Student: The target is a MORN repeat variant from Salipaludibacillus aurantiacus: MVKYNVVKIEYHDKNGKKIKFDCQDVELFDNTPEYTGYWSAERVTYKDFRLTEKNRSQFIFYTDQHIRLEGRGAVQSNGQNGYSIIGEGELVRK

The starting nanobody is: QVQLQESGGGLVQAGGSLRLSCAASGTIVSTNKMGWYRQAPGKQREWVAGILKSGITLYADFVKGRFTISRDNAKNTVFLQMNSLKPEDTAVYYCNRPRFGLKPSDLPWGKGTQVTVSS

In silico complex, binder last:
């Protein structure tokens, strides 16, 4: 399992508009070395994710180590604890 | 402590179908994201499908279109309907609650259910 600290997230909303926002305290867990397609980004606090909760999107994660990772996923609400992005397939380093 | 019991595997010819079941204790299925995983001999365990609390379903690229994950909250059970089976789907299939902050090897895996697809 590899953990990254995420500083920015980028995706396209349901209308194709590019959304890019800064993150604080977001952790990206990548278990791909042990389990293919088993990754998540946790504690995402972007307010507009409720609008994308039912939709799958391609997400780009920008880490504090200047690594970019891309993967398809879906948003899950965790109530007051923000959101998770749950992976659907590979998380690819760019 | 949550217990998960997989069932419904068997031997089937290529092109056939199977329906796997995952019975859980308590209310874990209705209150958590759940996943199906598989492991073929000599290979790493791989994620197959997931279902979120919201009911959103997720699929690995290799199984999308052939498999359907679903759940019955009243029975605390998750299902995997597998259609158009191929020999490469031969594996032991497991269900679990994904906990991404833990190593997958540290999760409480059940015995799984064997699926064997003949040519």
């Amino acid at each position: 399992m590899v953990k990254y600290n995420v500083v920015k997230i980028e995706y396209h909303d349901k209308n194709g508009k590019k959304i890019k926002f800064d993150c604080q305290d977001v952790e990206l867990f990548d278990n791909t070395p042990e389990y293919t397609g088993y990754w998540s980004a946790e504690r995402v606090t972007y307010k507009d994710f409720r609008l994308t909760e039912k939709n799958r999107s391609q997400f780009i994660f920008y880490t504090d180590q200047h690594i970019r990772l891309e993967g398809r996923g879906a948003v899950q609400s965790n109530g007051q604890n923000g959101y998770s992005i749950i992976g659907e397939g590979e998380l690819v380093r760019k | 402590q949550v217990q998960l019991q997989e069932s419904g595997g068997g031997l089937v010819q290529a092109g056939g179908s199977l329906r796997l079941s995952c019975a859980a204790s308590g209310t874990i299925v209705s209150t958590n994201k759940m996943g199906w995983y598989r492991q073929a001999p000599g290979k790493q365990r791989e994620w197959v499908a997931g279902i979120l609390k919201s009911g959103i379903t997720l699929y690995a690229d290799f199984v999308k279109g052939r498999f359907t994950i679903s759940r019955d909250n009243a029975k605390n059970t998750v299902f995997l309907q597998m259609n158009s089976l191929k020999p490469e789907d031969t594996a032991v299939y497991y269900c679990n609650r994904p906990r991404f902050g833990l190593k997958p090897s540290d999760l409480p895996w059940g015995k799984g259910t064997q699926v064997t697809v003949s040519s």

Tutor: Every structure and binding outcome we discuss is a computed prediction, not a measurement.

Student: Should L58I/Y59R be considered a downgrade from the starting design, our reference?

Tutor: Yes, a large predicted downgrade. In the binder's CDR2, Leu58 rests against target Ile86 and Glu88, while Tyr59 only grazes Glu88. The variant has no reliable pose, so the effects of altered branching and added charge remain unclear.

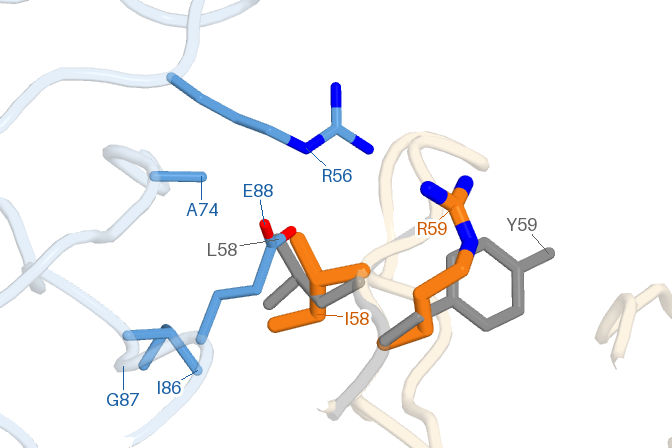
L58I/Y59R is overlaid on the reference pose, with old side chains gray, new ones orange, and target residues, including Ile86 and Glu88, blue. Each close-up shows one of several predicted models, with close polar atoms joined by dashes; the text counts only contacts that most of the models share.

Student: How would you characterise the outcome of L52P/G101M?

Tutor: Predicted binding is greatly impaired. Binder Leu52 contacts target Gln76 and Ile86, and Gly101 in CDR3 brushes target Met1 and Phe29. Both replacements restrict the backbone, which may explain why no convincing complex emerges.

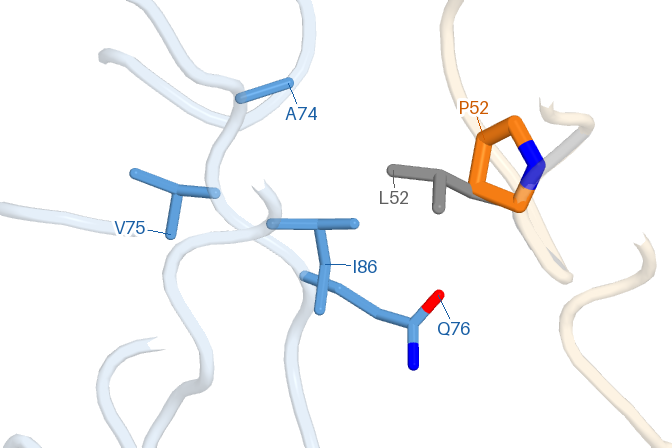
L52P is overlaid on the reference pose beside target Ala74, Gln76 and Ile86.

Student: Is G101S/K103Y likely to make the binder stickier?

Tutor: No, it is predicted to be less sticky. These CDR3 positions only skim target Met1, Phe29 and Glu34, and the variant's placement is uncertain. Such faint contacts don't explain the loss.

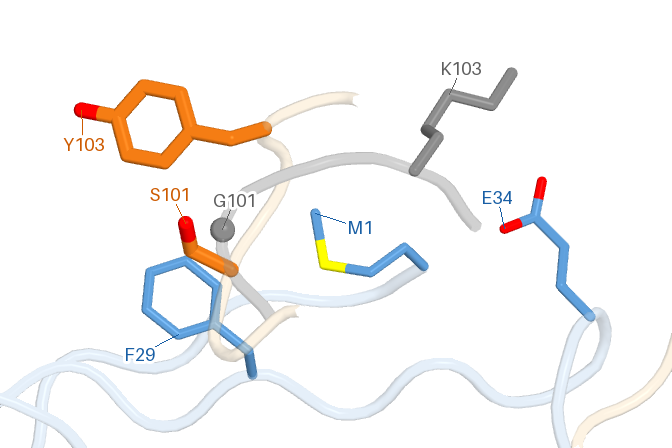
G101S/K103Y appears with target Met1, Phe29 and Glu34.

Student: Is P104L/L107W a downgrade?

Tutor: Yes, a steep predicted one, with no dependable pose. In CDR3, Pro104 nestles against target Asn31, Tyr35 and Tyr38, and Leu107 just reaches Tyr38. Losing proline's rigidity or adding tryptophan's bulk could disturb that fit.

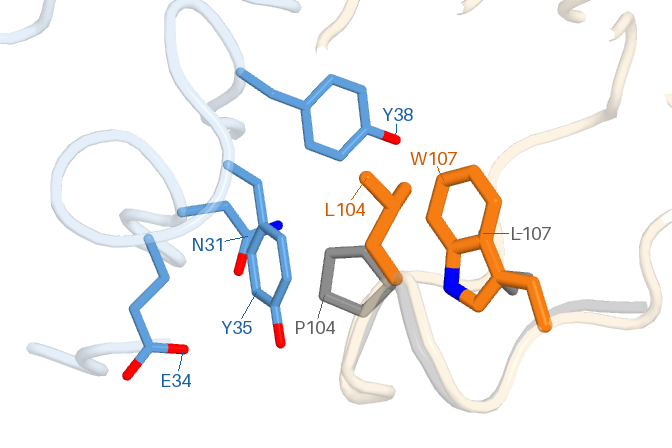
P104L/L107W appears with target Asn31, Tyr35 and Tyr38.

Student: What is the binding outcome of K33Y/T57E?

Tutor: Predicted binding improves greatly, making this the reference. Tyr33 in CDR1 keeps lysine's contact with target Ile86, and Glu57 in CDR2 keeps a backbone hydrogen bond to target Arg56. Binder Lys53 gains hydrogen bonds to target Asn78 and the Ser77 backbone, though binder Leu52 leaves Ile86. A ring may suit nonpolar Ile86, and an acid may suit positive Arg56, but neither replacement can be credited alone.

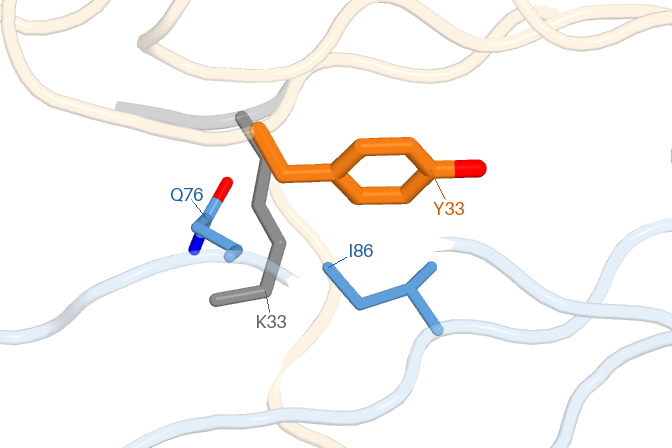
K33Y appears with target Gln76 and Ile86.

Student: Would E57Y/P104M make it stickier?

Tutor: No, far less sticky in the prediction. Binder Glu57 bonds to target Arg56, and Pro104 sits against target Asn31, Tyr35 and Tyr38; the variant cannot be placed reliably. Losing that proline again accompanies a loss, although removing the acid could also matter.

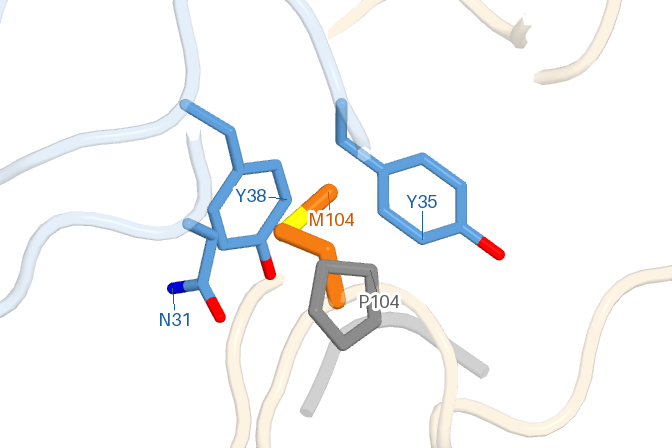
P104M is overlaid on the reference pose beside target Asn31, Tyr35 and Tyr38.

Student: Does Y33N/F100V count as a downgrade?

Tutor: No, the prediction is essentially a lateral move, so the reference stays. Binder position 33 trades packing against target Ile86 for a hydrogen bond to Gln76. In CDR3, the smaller Val100 keeps target Phe29 and gains Glu42, but loses phenylalanine's contacts with Asn31, Tyr38, Trp39, Ser40 and Ile86. Either that ring is dispensable or the changes offset each other.

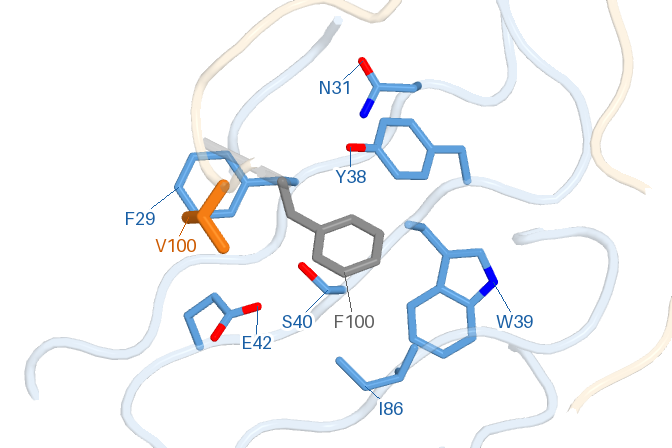
F100V appears with target Phe29, Tyr38, Trp39 and Glu42.

Student: How does binding fare with Y33S/L52Y?

Tutor: It is predicted to be severely impaired, with no trustworthy pose. Binder Tyr33 covers target Ile86, while Leu52 meets target Ala74 and Gln76. Serine may cover too little, or tyrosine may crowd position 52.

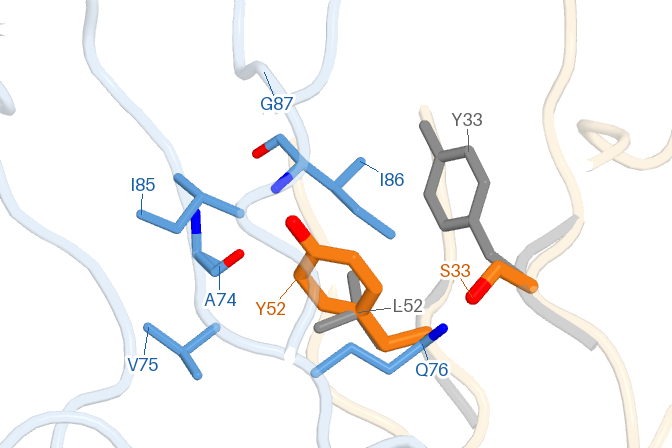
Y33S/L52Y is overlaid on the reference pose beside target Ala74, Gln76 and Ile86.

Student: Is K53T/L58S likely to be stickier?

Tutor: Yes, it is predicted to be stickier and becomes the reference. In CDR2, Thr53 gives up lysine's hydrogen bonds and hardly reaches target Gln76. Ser58 stays against target Arg56, trading leucine's packing with Ala74 and Glu88 for a hydrogen bond to Arg72. The pose shifts, and binder Tyr33 now meets Ala74 and hydrogen-bonds to Glu88. Smaller side chains may let the ring settle there.

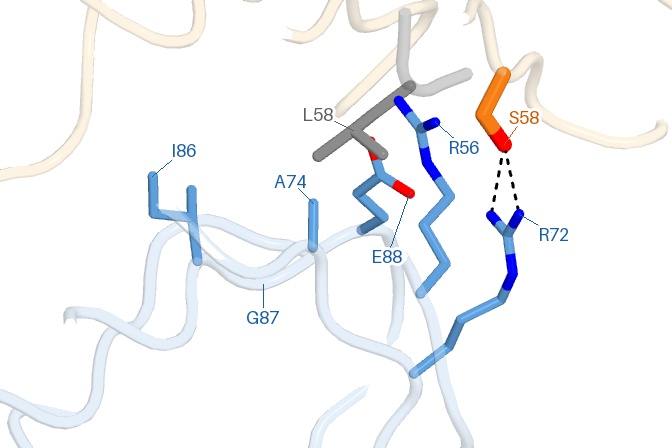
L58S appears with target Arg56, Arg72, Ala74 and Glu88.

Student: Should we consider Y33I/R99I a downgrade?

Tutor: Yes, a large predicted downgrade, without a credible pose. Binder Tyr33 spans target Ala74, Ile86 and Glu88, and isoleucine cannot supply its hydrogen bond. Arg99 in CDR3 has no stable contact, so I suspect position 33, though it isn't isolated.

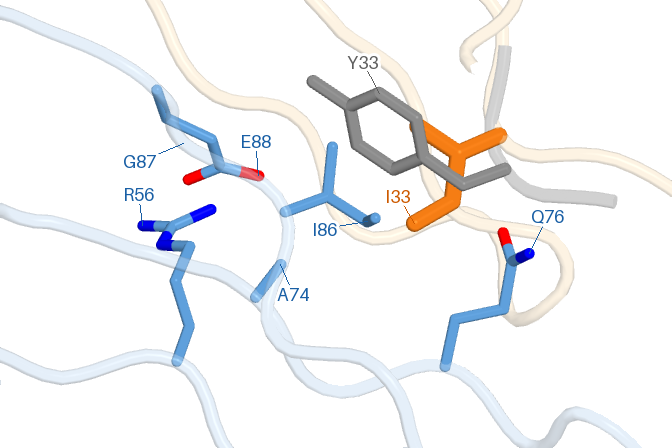
Y33I appears with target Ala74, Ile86 and Glu88.

Student: Characterise the outcome of Y33F/E57Q.

Tutor: Predicted binding is greatly impaired, and the pose is unresolved. Phenylalanine keeps binder Tyr33's ring but lacks a hydroxyl to offer target Glu88. That may be decisive, although Gln57 also removes a negative charge near target Arg56.

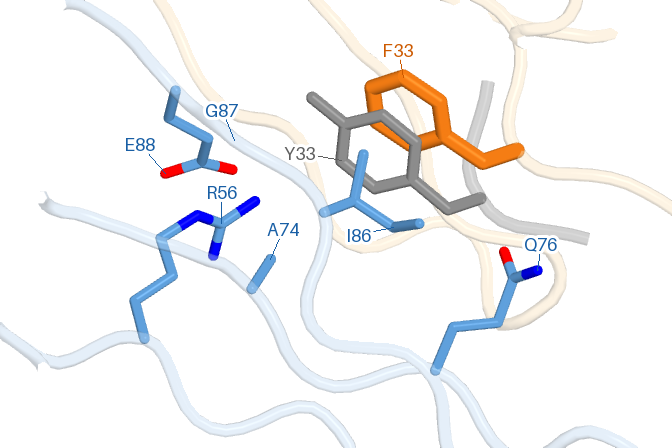
Y33F appears with target Arg56, Ile86 and Glu88.

Student: Should R99G/G101L make the binder stickier?

Tutor: Yes, it is expected to be stickier, and it becomes the reference. Gly99 lightly touches target Phe29, Ser40 and Glu42, where arginine had no lasting contact, and Leu101 loses glycine's brush with Phe29. Binder Tyr33, Leu52 and Thr53 gain contacts with target Gln76, while binder Phe100 leaves target Phe29, Tyr38 and Trp39. The benefit looks indirect, perhaps from reshaping CDR3.

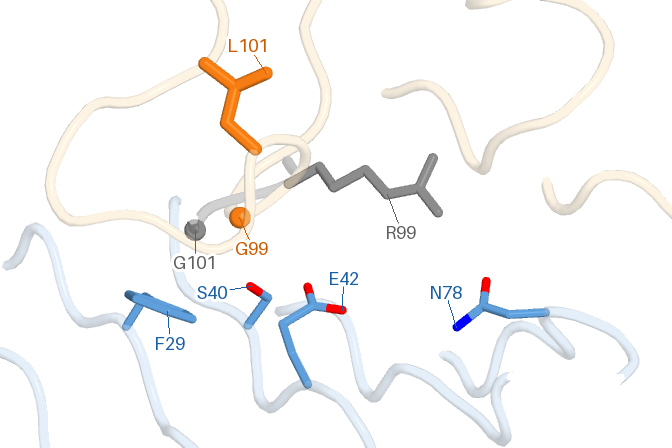
R99G/G101L appears with target Phe29, Ser40 and Glu42.

Student: Is Y33T/L102P a step down?

Tutor: Yes, a large predicted step down, with no reliable placement. Threonine is probably too short to match binder Tyr33 across target Ala74, Gln76, Ile86 and Glu88. Proline might also distort CDR3, where Leu102 leans on target Glu42.

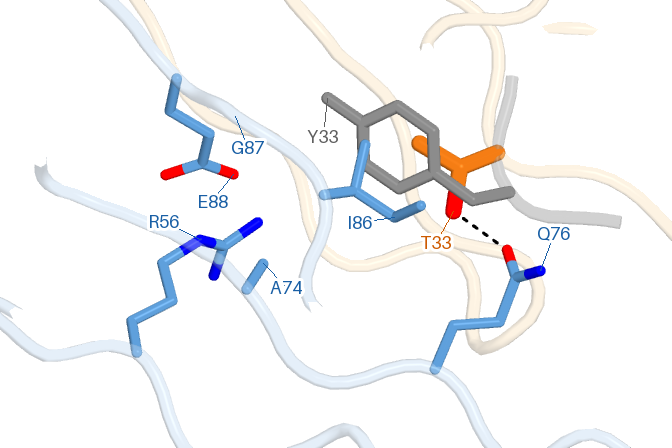
Y33T appears with target Ala74, Gln76, Ile86 and Glu88.

Student: What happens to binding with Y33I/S58L?

Tutor: It is predicted to be much weaker. Binder Ile33 keeps target Gln76 and Ile86 but loses Ala74 and Glu88. Binder Ser58 hydrogen-bonds to Glu88 in the reference, whereas Leu58 merely lies against Glu88 and Ile86. The pose shifts, and framework Gln44 and Arg45 lose their bonds to target Thr36. Depriving Glu88 of both hydroxyl partners is a plausible cause.

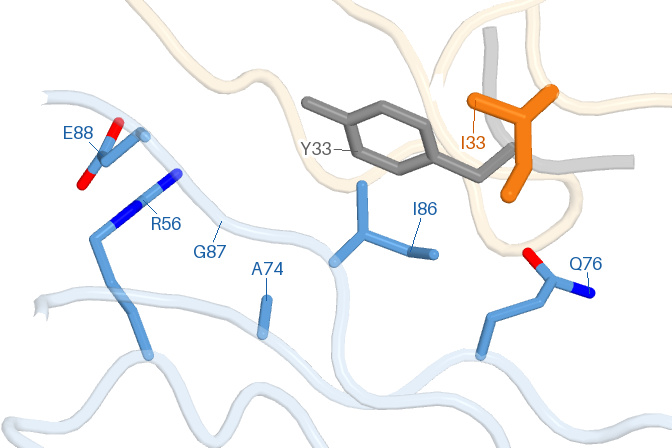
Y33I appears with target Gln76, Ile86 and Glu88.

Student: Is S58R/L102P likely to add stickiness?

Tutor: No, it is predicted to be less sticky. Binder Arg58 replaces serine's hydrogen bond with a salt bridge to target Glu88 and bonds to the backbone of target Glu53, Lys54 and Asn55. But the pose moves, Pro102 loses leucine's contact with target Glu42, and binder Arg97 leaves target Ile86. Attractive new contacts need not outweigh losses elsewhere.

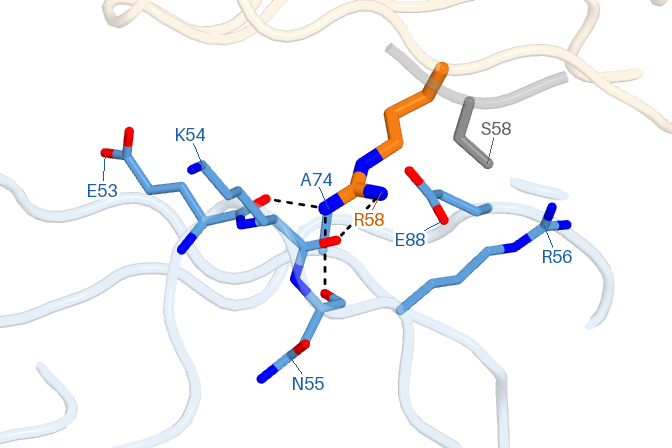
S58R appears with target Glu53, Lys54, Asn55 and Glu88.

Student: Would S58W/L107G be a downgrade?

Tutor: Yes, a major predicted downgrade, leaving the pose uncertain. Tryptophan may not fit where binder Ser58 meets target Arg56 and Glu88. Binder Leu107 only grazes target Tyr38, but glycine could loosen CDR3.

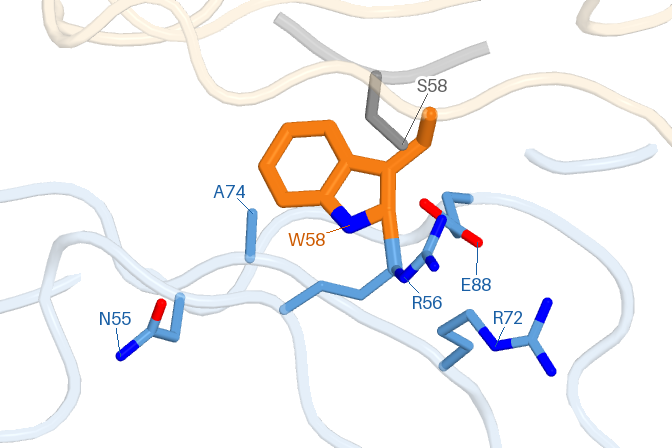
S58W appears with target Arg56, Arg72 and Glu88.

Student: Which design is best overall?

Tutor: The one carrying K33Y/K53T/T57E/L58S/R99G/G101L, which has a confidently modelled interface and is predicted to bind far better than the start: QVQLQESGGGLVQAGGSLRLSCAASGTIVSTNYMGWYRQAPGKQREWVAGILTSGIESYADFVKGRFTISRDNAKNTVFLQMNSLKPEDTAVYYCNRPGFLLKPSDLPWGKGTQVTVSS

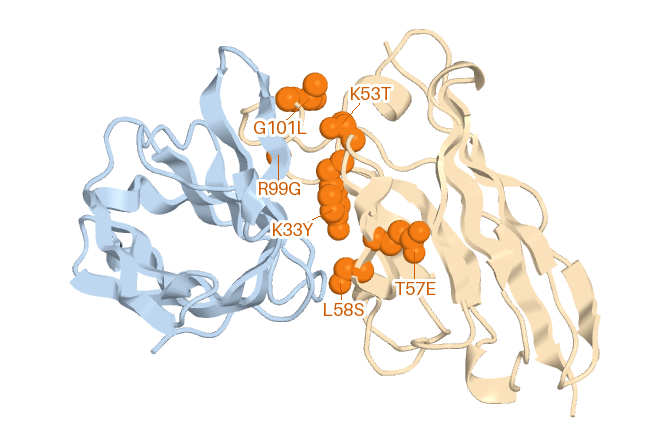
The final complex shows the target in pale blue, the binder in pale orange, and side chains differing from the start as orange spheres.

Student: What does this target want from a binder?

Tutor: The predictions favor tyrosine at binder position 33, lying across target Ala74, Gln76 and Ile86 and hydrogen-bonding to Glu88. They favor a small polar residue at 58, also bonding to Glu88, with Leu52 and Thr53 against target Gln76.

In CDR3, Arg97 supplies a positive charge for target Glu42, Leu102 rests against that same residue, and Pro98 fits against target Tyr38, Trp39, Ser40 and Ile86. Framework aromatics Tyr37 and Trp109 meet Tyr38, while binder Gln44, Arg45 and Trp47 bond to target Thr36. Of these, only Leu102 is ever replaced, so the others' importance is inferred from the structure.

The predictions argue against losing Tyr33's hydroxyl once it engages Glu88, adding bulk at 58, putting proline at 52 or 102, and replacing Pro104, though each warning rests on paired replacements.